Trp35 stood out first at this site: a broad aromatic side chain on a target helix, followed at once by Trp36 in the adjoining loop. Around the pair lay acidic Glu33 and Glu39, the small residues Thr34, Ala147 and Ala148, and greasy Pro144, Leu47 and Val49. The target was an ATPase from Actinomycetota, possibly a single domain of it.

Target sequence: MSTQETQDLTVRKSVVVDCSPEHAFDVFTERLETWWPFESHSPGDGLPVSATFEPRVGGRVYQTMAGGEEHEWATVLVWEPPARFVIDWHVNPTSPSTEVEVRFLPDGEGTRVELEHRGWERYGDEGADRHASYNSGWDIVLKPFIAAASR

The binder was a small helical protein of 64 residues.

Starting binder sequence: MSEEERERERERFIRINSDRLRIYYEALGDREKAKKAIELFYELVEKDPEDPLEAFKLVIKLLR

Predicted complex (target, then binder):
Amino acid sequence: MSTQETQDLTVRKSVVVDCSPEHAFDVFTERLETWWPFESHSPGDGLPVSATFEPRVGGRVYQTMAGGEEHEWATVLVWEPPARFVIDWHVNPTSPSTEVEVRFLPDGEGTRVELEHRGWERYGDEGADRHASYNSGWDIVLKPFIAAASR
Amino acid sequence: MSEEERERERERFIRINSDRLRIYYEALGDREKAKKAIELFYELVEKDPEDPLEAFKLVIKLLR
């Protein structure tokens, strides 16, 4: 355990948004469909019509297509509004799942949102590539989140 | 579902897609395109109200 800090396959992001932790939490979860960049970051064919983040442990996070088809992204492992949530991320159900933790910390008049996406070592030899891909992907995803949260 | 309820759901869906356009262009740092995108979106929806998602896609294509 203690020797792993030098070879870390965890994506870590930290952004500051100009709103309360309660609002940032709601934007990240309840208002997911308004800011998630479906055009570049969604499974399946076509553009989803919505995304849903169910607000409870055991809830689902999923997108809905025009024909009603759902694509599940994750299930909720921890639900502690407004401070944090943890989801089991499994967009591709034939691959190992990973975990996304998002924490919402007061930072003056705003909020520091800290994200960790961990578990890429479960992918074996592909873990480094998957980590790198998601590391870049979260930078893209968090830009519209900041825009949505920072009214 | 009543006609009134159906219209309210349609208006909510249109508002959500307007928010998506605003956020999309603001995330790119272009507030002027965000304004233009919203205006164009509502114009397209008013002229052909059947598919606001298609209107959303068209706005993105036209305002690249």
């Amino acid at each position: 355990m203690s020797t792993q800090e030098t070879q870390d396959l965890t994506v870590r992001k930290s952004v500051v948004v100009d709103c309360s932790p309660e609002h940032a939490f709601d934007v990240f979860t309840e208002r997911l469909e308004t800011w998630w960049p479906f055009e570049s970051h969604s499974p399946g064919d076509g553009l989803p019509v919505s995304a849903t983040f169910e607000p409870r442990v055991g809830g689902r996070v999923y997108q809905t297509m025009a024909g009603g088809e759902e694509h599940e992204w994750a299930t909720v492992l921890v639900w502690e509004p407004p401070a944090r949530f943890v989801i089991d991320w499994h967009v591709n159900p034939t691959s190992p799942s990973t975990e996304v933790e998002v924490r919402f910390l007061p930072d003056g008049e705003g909020t520091r949102v800290e994200l960790e996406h961990r578990g890429w070592e479960r992918y074996g030899d592909e873990g480094a590539d998957r980590h790198a891909s998601y590391n870049s992907g979260w930078d893209i995803v968090l830009k519209p989140f900041i825009a949505a949260a920072s009214r | 579902m009543s006609e009134e309820e159906r219209e309210r759901e349609r208006e909510r869906f249109i508002r959500i897609n307007s928010d998506r356009l605003r956020i999309y262009y603001e995330a790119l740092g272009d507030r002027e395109k965000a304004k233009k995108a919203i205006e164009l979106f509502y114009e397209l929806v008013e002229k052909d109200p059947e598919d606001p998602l298609e209107a959303f896609k068209l706005v993105i294509k036209l305002l690249r």

Its first helix covered most of the site. Arg12 paired with Glu33, Phe13 lay on Val49, Ile16 sat by Glu33, Arg20 spanned Glu33, Thr34 and Phe38, and Ile23 nestled among Thr34, Trp35, Pro144 and Ala148. Its third helix placed Leu53, Phe56 and Lys57 against Leu47. Every structure and every change in binding described here was computed by a model judging predicted interfaces; none was measured.

## Round 1: I16T, I23A, F56R

The substitutions fell on both contacting helices of the binder. The I16T, I23A, F56R form was predicted to grip the target less tightly than the starting design, which stayed the best design so far. Ile23 had filled the space beside Trp35 and Pro144, and Phe56 had rested on Glu39 and Leu47. The variant's own pose was unreliable, so new contacts could not be read. Alanine's smaller nonpolar surface probably contributed, but the three changes could not be separated.

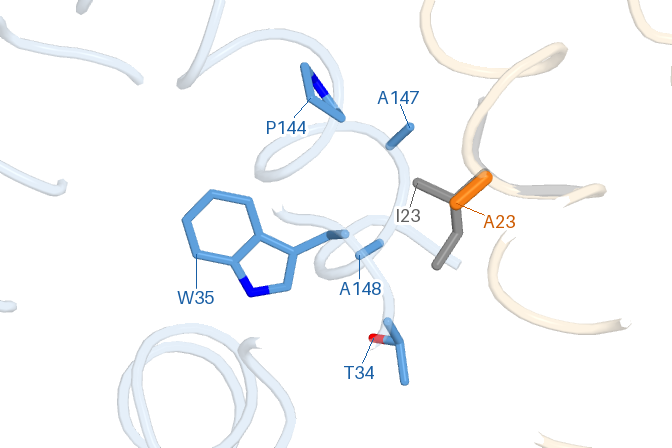
Close-up of I23A laid onto the earlier pose, with the old side chain gray, the new one orange, and target residues Thr34, Trp35, Pro144, Ala147 and Ala148 blue. Throughout, dashed lines are the polar contacts of just the one model drawn; the description keeps to bonds found in a majority of the models.

## Round 2: R12N, I16H

Two neighboring turns of the first helix changed together. Predicted binding was down against the best design so far, and neither substitution was kept. Arg12 had formed a salt bridge with the target's Glu33, and Ile16 had leaned on the same residue. Asparagine carries no charge, so losing that attraction was a likely part of the cost, though histidine's share stayed unknown.

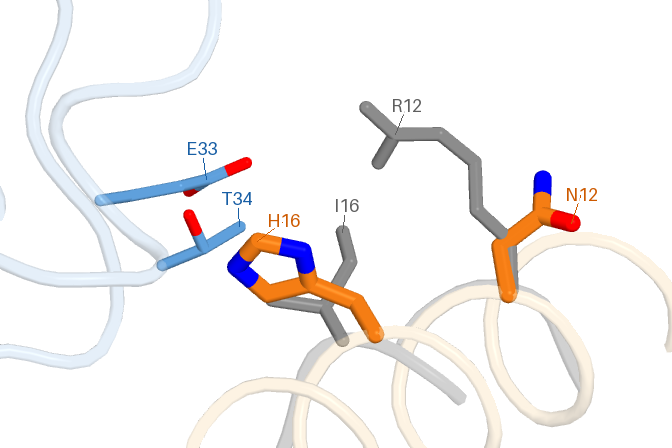
Close-up of R12N and I16H laid onto the earlier pose, with target residues Glu33 and Thr34.

## Round 3: R12L, I16L, R20F

This round made the first helix greasier at three positions. The variant's predicted affinity showed a loss, and the best design so far stood unchanged. Arg12 and Arg20 had both met Glu33, with Arg20 also lying along Thr34 and Phe38. Replacing both arginines removed positive charge beside an acidic residue, which may explain the result; I16L could not be judged separately.

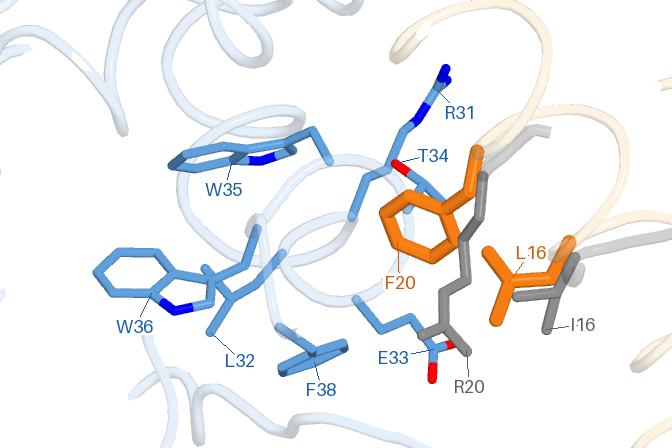
Close-up of I16L and R20F laid onto the earlier pose, with target residues including Glu33, Thr34, Trp35, Trp36 and Phe38.

## Round 4: A27G

One substitution, late in the first helix, trimmed a methyl group. The A27G form was predicted to grip the target less tightly, so Ala27 stayed. That methyl had touched the target's Pro144. Glycine has no side chain to replace it, and the lost nonpolar contact was a plausible reason, although the variant's placement was too uncertain to confirm it.

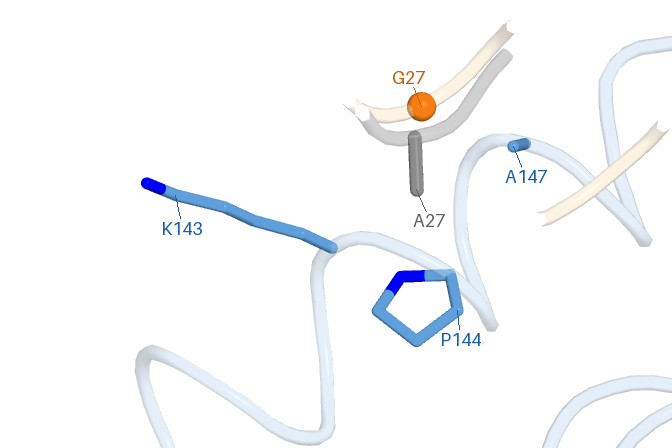
Close-up of A27G laid onto the earlier pose, with target residues Lys143, Pro144 and Ala147.

## Round 5: L53I, F56M, K57R

All three substitutions sat on the binder's third helix. Predicted binding came out down against the best design so far, and none was carried forward. The original trio had gathered around Leu47, with Phe56 also reaching Glu39. The replacements were conservative: two stayed nonpolar and arginine kept lysine's positive charge. With no dependable view of the new interface, the contacts did not explain the drop.

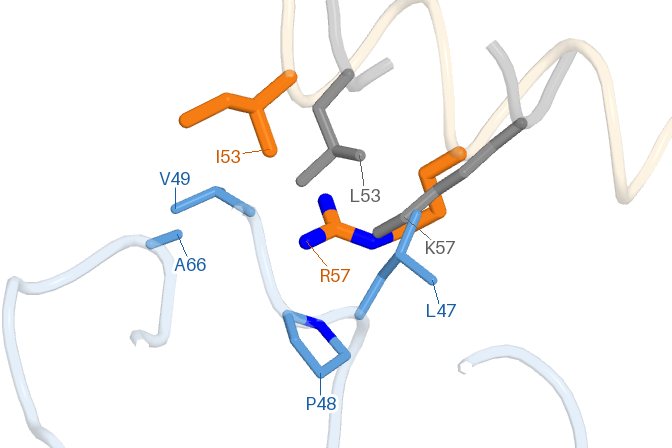
Close-up of L53I and K57R, with target residues Leu47, Pro48, Val49 and Ala66.

## Round 6: F13N

A single aromatic residue on the first helix gave way to a polar one. The variant's predicted affinity showed a loss, and Phe13 was retained. Phe13 had rested against the target's Val49. Asparagine is a poor match for a purely nonpolar neighbor, which probably accounted for the result, though its modelled position was not trustworthy.

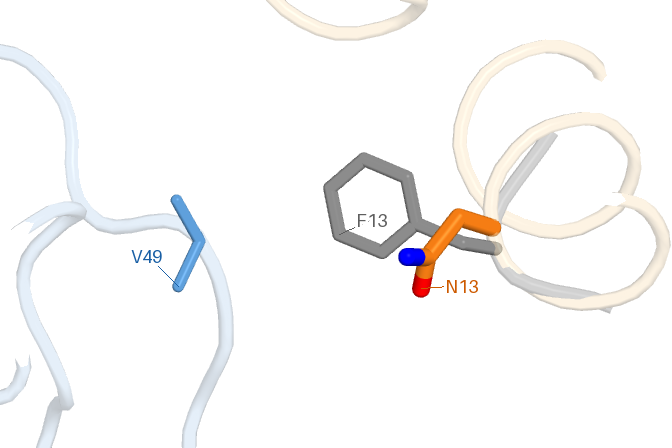
Close-up of F13N laid onto the earlier pose, with target residue Val49.

## Round 7: R20S

This substitution tested position 20 alone. The R20S form was predicted to grip the target less tightly, and the best design so far kept its arginine. Arg20 had stretched over Glu33, Thr34 and Phe38. Serine is short and uncharged, so it likely gave up both the reach and the attraction to Glu33.

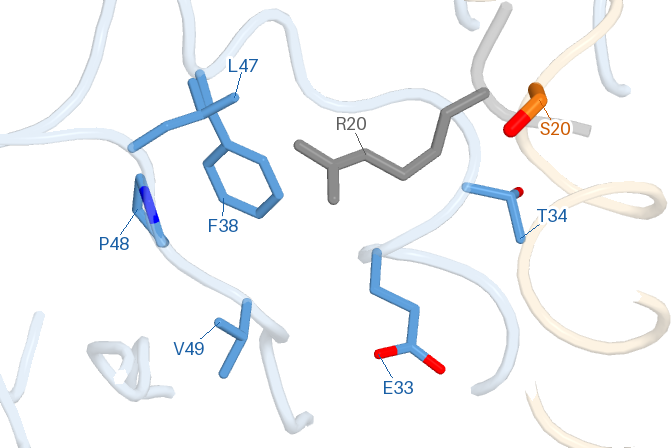
Close-up of R20S laid onto the earlier pose, with target residues including Glu33, Thr34, Phe38 and Leu47.

## Round 8: D19E

One acidic side chain replaced another beside Arg20. Predicted binding was up against the best design so far, so D19E was kept and became part of the new one. Asp19 had made only glancing contact with the target's Thr34; Glu19 settled against it properly. The charge was unchanged, so the extra length was the likely advantage.

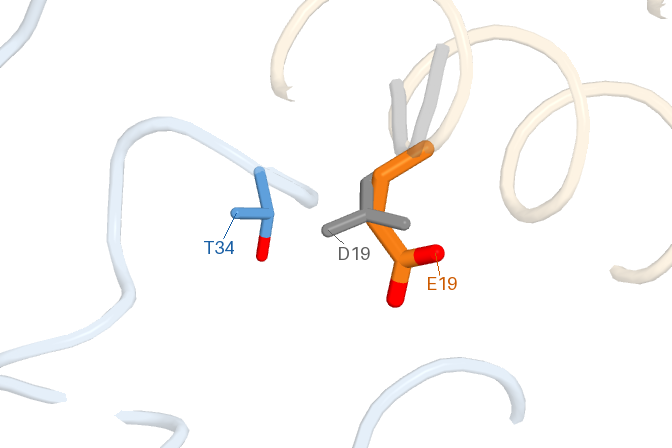
Close-up of D19E, with target residue Thr34.

## Round 9: A27G

The glycine substitution was tried again, now alongside Glu19. The variant's predicted affinity showed a loss, and Ala27 stayed once more. In this background Ala27 had touched Lys143 and Pro144, while Gly27 merely grazed Ala147. On the third helix, Leu53 also lost Leu47 and Phe56 lost Glu39. The missing methyl may have loosened the local fit; why the distant contacts went was unclear.

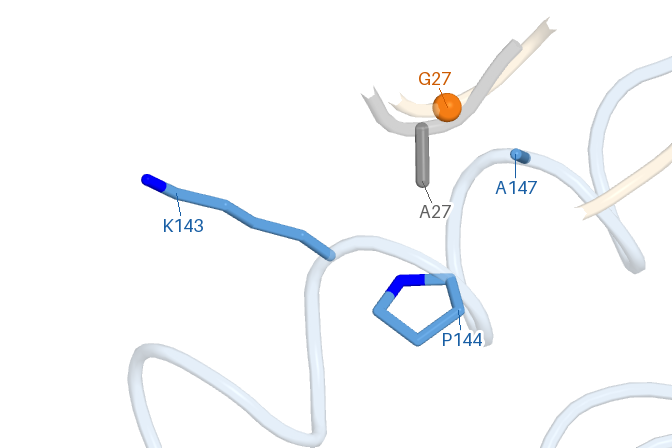
Close-up of A27G, with target residues Lys143, Pro144 and Ala147.

## Round 10: I16V

This substitution shortened one nonpolar side chain and changed nothing else. The I16V form was predicted to grip the target less tightly, and Ile16 was retained. Val16 still lay against Glu33, just as isoleucine had. The visible loss was elsewhere, where Leu53 came away from Leu47. Valine's smaller size might have mattered, but the local contacts did not show how.

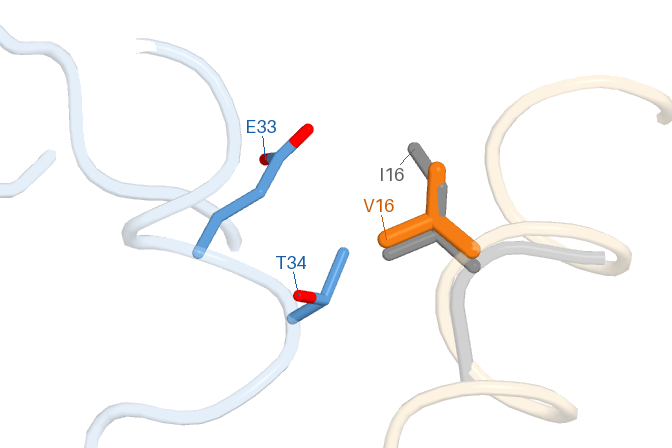
Close-up of I16V, with target residues Glu33 and Thr34.

## Round 11: I16D, R20M, R22I

Three substitutions altered the charge of the first helix. Predicted binding was far down against the best design so far, and all were dropped. Arg20 had by now formed a salt bridge with Glu39 as well as touching Glu33, Thr34 and Phe38; Arg22 had only brushed Ala147. Adding an acid near Glu33 while removing Arg20's positive charge was probably unfavorable, though the variant's pose was unclear and the individual effects could not be split.

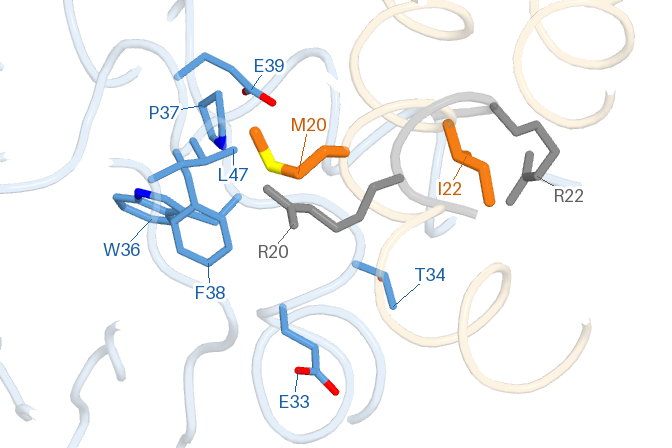
Close-up of R20M and R22I laid onto the earlier pose, with target residues including Glu33, Trp36, Phe38 and Glu39.

## Round 12: R20V, L53A, F56Y

This set reached across both contacting helices. The variant's predicted affinity showed a large loss, leaving the best design so far in place. Arg20's salt bridge with Glu39 was at stake, as were the contacts of Leu53 and Phe56 with Leu47. Valine cannot supply arginine's charge, a likely contributor, but the third-helix changes may have added to the damage.

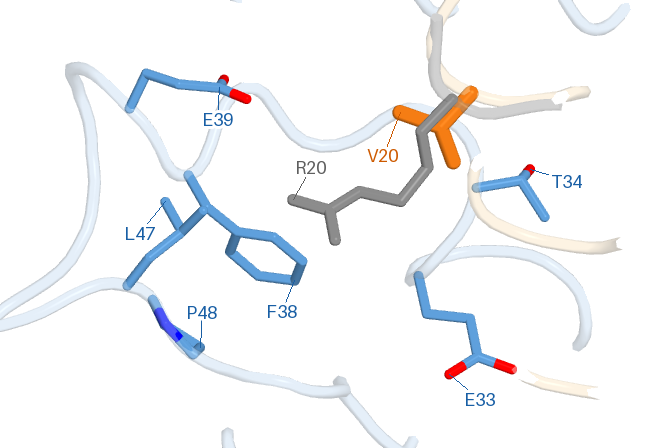
Close-up of R20V laid onto the earlier pose, with target residues including Glu33, Phe38, Glu39 and Leu47.

## Round 13: I16V, I23N, Y24L

I16V returned, this time with two new partners. The combined form was predicted to grip the target more tightly, and all three substitutions joined Glu19 in the new best design so far. Val16 touched Thr34 as well as Glu33. Asn23 gave up Ile23's contact with Pro144 but hydrogen-bonded to Thr34's backbone and to Arg151, while staying against Trp35 and Ala148. Leu24 covered Pro37 and Pro144, where Tyr24 had only skimmed Glu39. Arg20 also gained a hydrogen bond to Trp36's backbone. Asparagine's polarity plausibly helped, but the trio could not be untangled.

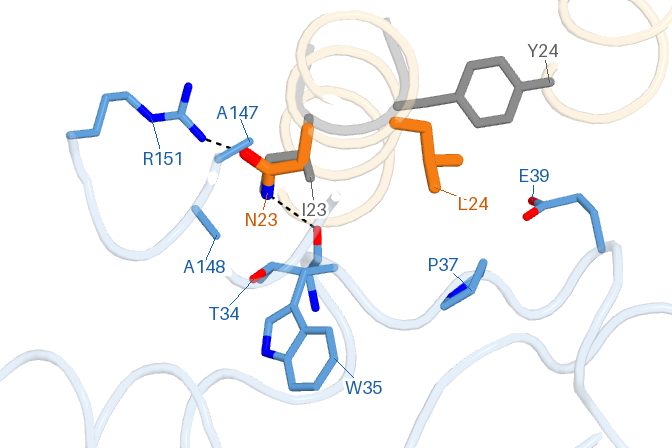
Close-up of I23N and Y24L, with target residues including Thr34, Trp35, Pro37, Ala148 and Arg151.

## Round 14: F13Y, N23F

Two positions on the first helix became aromatic side chains of a different kind. Predicted binding was far down against the best design so far, and neither substitution was kept. Phe13 had lain on Val49, and Asn23 had held its hydrogen bonds to Thr34 and Arg151. Phenylalanine's side chain cannot make such bonds, a probable part of the loss, though F13Y was never isolated.

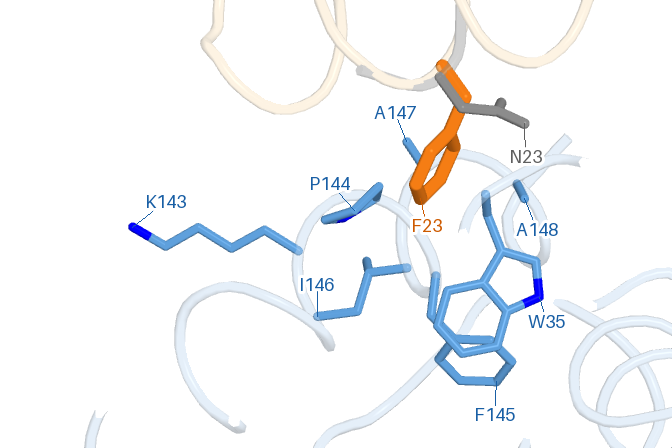
Close-up of N23F laid onto the earlier pose, with target residues including Trp35, Pro144, Ala147 and Ala148.

## Round 15: N23L, F56V

One substitution fell on each contacting helix. The variant's predicted affinity showed a large loss, so Asn23 and Phe56 remained. Leucine, like phenylalanine, has no side-chain group for the hydrogen bonds Asn23 had made, which may explain part of it. Phe56 had also covered Glu39 and Leu47, and valine offers less surface, so the blame could not be assigned.

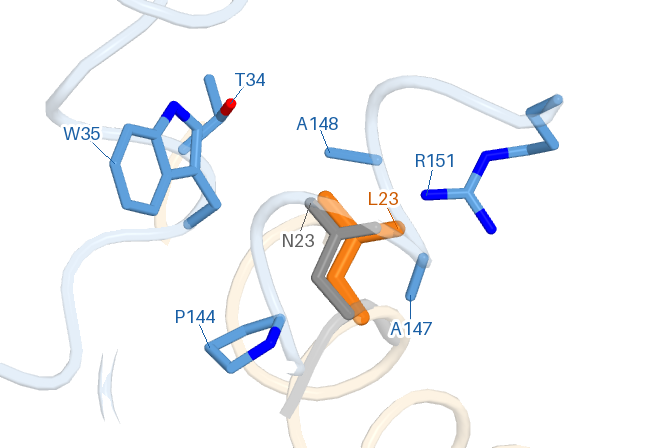
Close-up of N23L laid onto the earlier pose, with target residues including Thr34, Trp35, Pro144 and Arg151.

## Round 16: F13L

Position 13 was tested alone with a smaller nonpolar side chain. The F13L form was predicted to grip the target more tightly, and Leu13 entered the best design so far. It kept the contact with Val49, while nearby Arg12 gained a hydrogen bond to Val49's backbone. Val16 lost Thr34 and Leu24 lost Pro144, so the change was not all gain. Leucine's smaller size may have eased the fit near Val49.

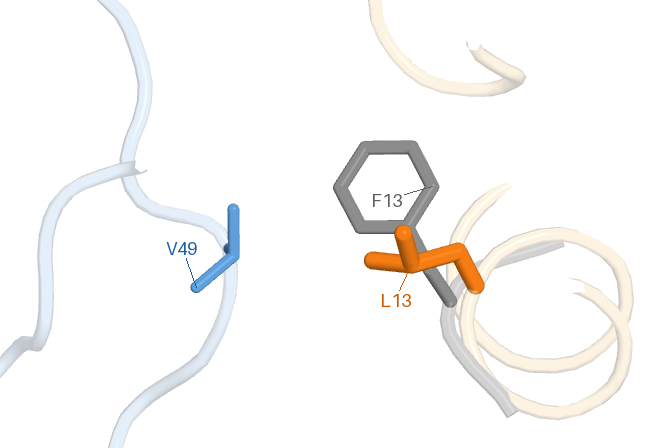
Close-up of F13L, with target residue Val49.

## Round 17: A27G, L53M

A27G appeared again, now paired with a third-helix substitution. Predicted binding was up against the best design so far, and both changes were kept. Gly27 made only faint contact with Lys143, Pro144 and Ala147. Met53 held the same neighbors as Leu53, Leu47 and Val49, and Asn23 gained contact with Pro144. Methionine is also nonpolar, which suited those neighbors, but the contacts did not show which substitution brought the improvement.

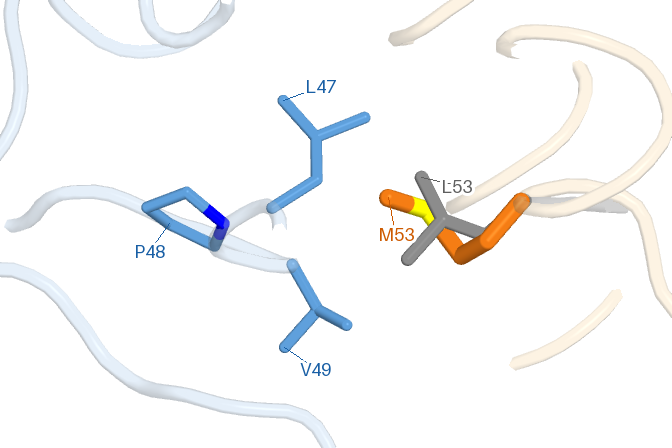
Close-up of L53M, with target residues Leu47, Pro48 and Val49.

## The final design

The last round's variant was the best overall, predicted to bind far more strongly than the start. It carried F13L, I16V, D19E, I23N, Y24L, A27G and L53M.

Final binder sequence: MSEEERERERERLIRVNSERLRNLYEGLGDREKAKKAIELFYELVEKDPEDPMEAFKLVIKLLR

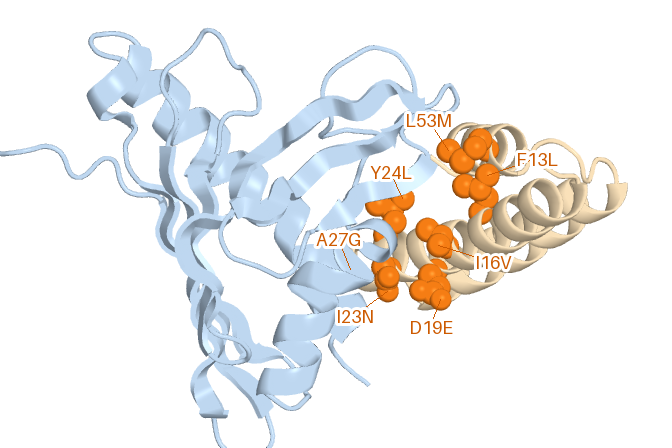
The whole final complex, with the target pale blue, the binder pale orange, and side chains that differ from the start shown as orange spheres.

## What this target wants from a binder

The predictions favor a first helix that answers the target's acids with positive charge. Arg20 was the clearest case: serine alone was worse, and phenylalanine, methionine and valine all fell in groups that lost. In the final model it met Glu33 and Glu39. Arg12, paired with Glu33, also looks worth keeping, though its replacements were never tested alone.

Position 13 wants a nonpolar side chain against Val49, with leucine favored over phenylalanine and asparagine disfavored. Position 19 favors glutamate, long enough to reach Thr34. Position 23, beside Trp35, seems to favor asparagine, which can hydrogen-bond to the target's backbone; phenylalanine and leucine there lost heavily, but always with another change.

Some lessons depend on context. Valine at 16 lost alone and gained in company, and glycine at 27 lost alone twice before gaining beside Met53. Neither is a safe change by itself. Leu24 arrived in a winning group, but its own value remains unknown.

On the third helix, the predictions favor nonpolar side chains at 53 and 56 around Leu47, with Lys57 alongside. Methionine at 53 was in a winning pair, while every replacement of Phe56 sat in a losing group. Above all, avoid stripping positive charge from the face near Glu33 and Glu39, or placing a polar side chain against Val49.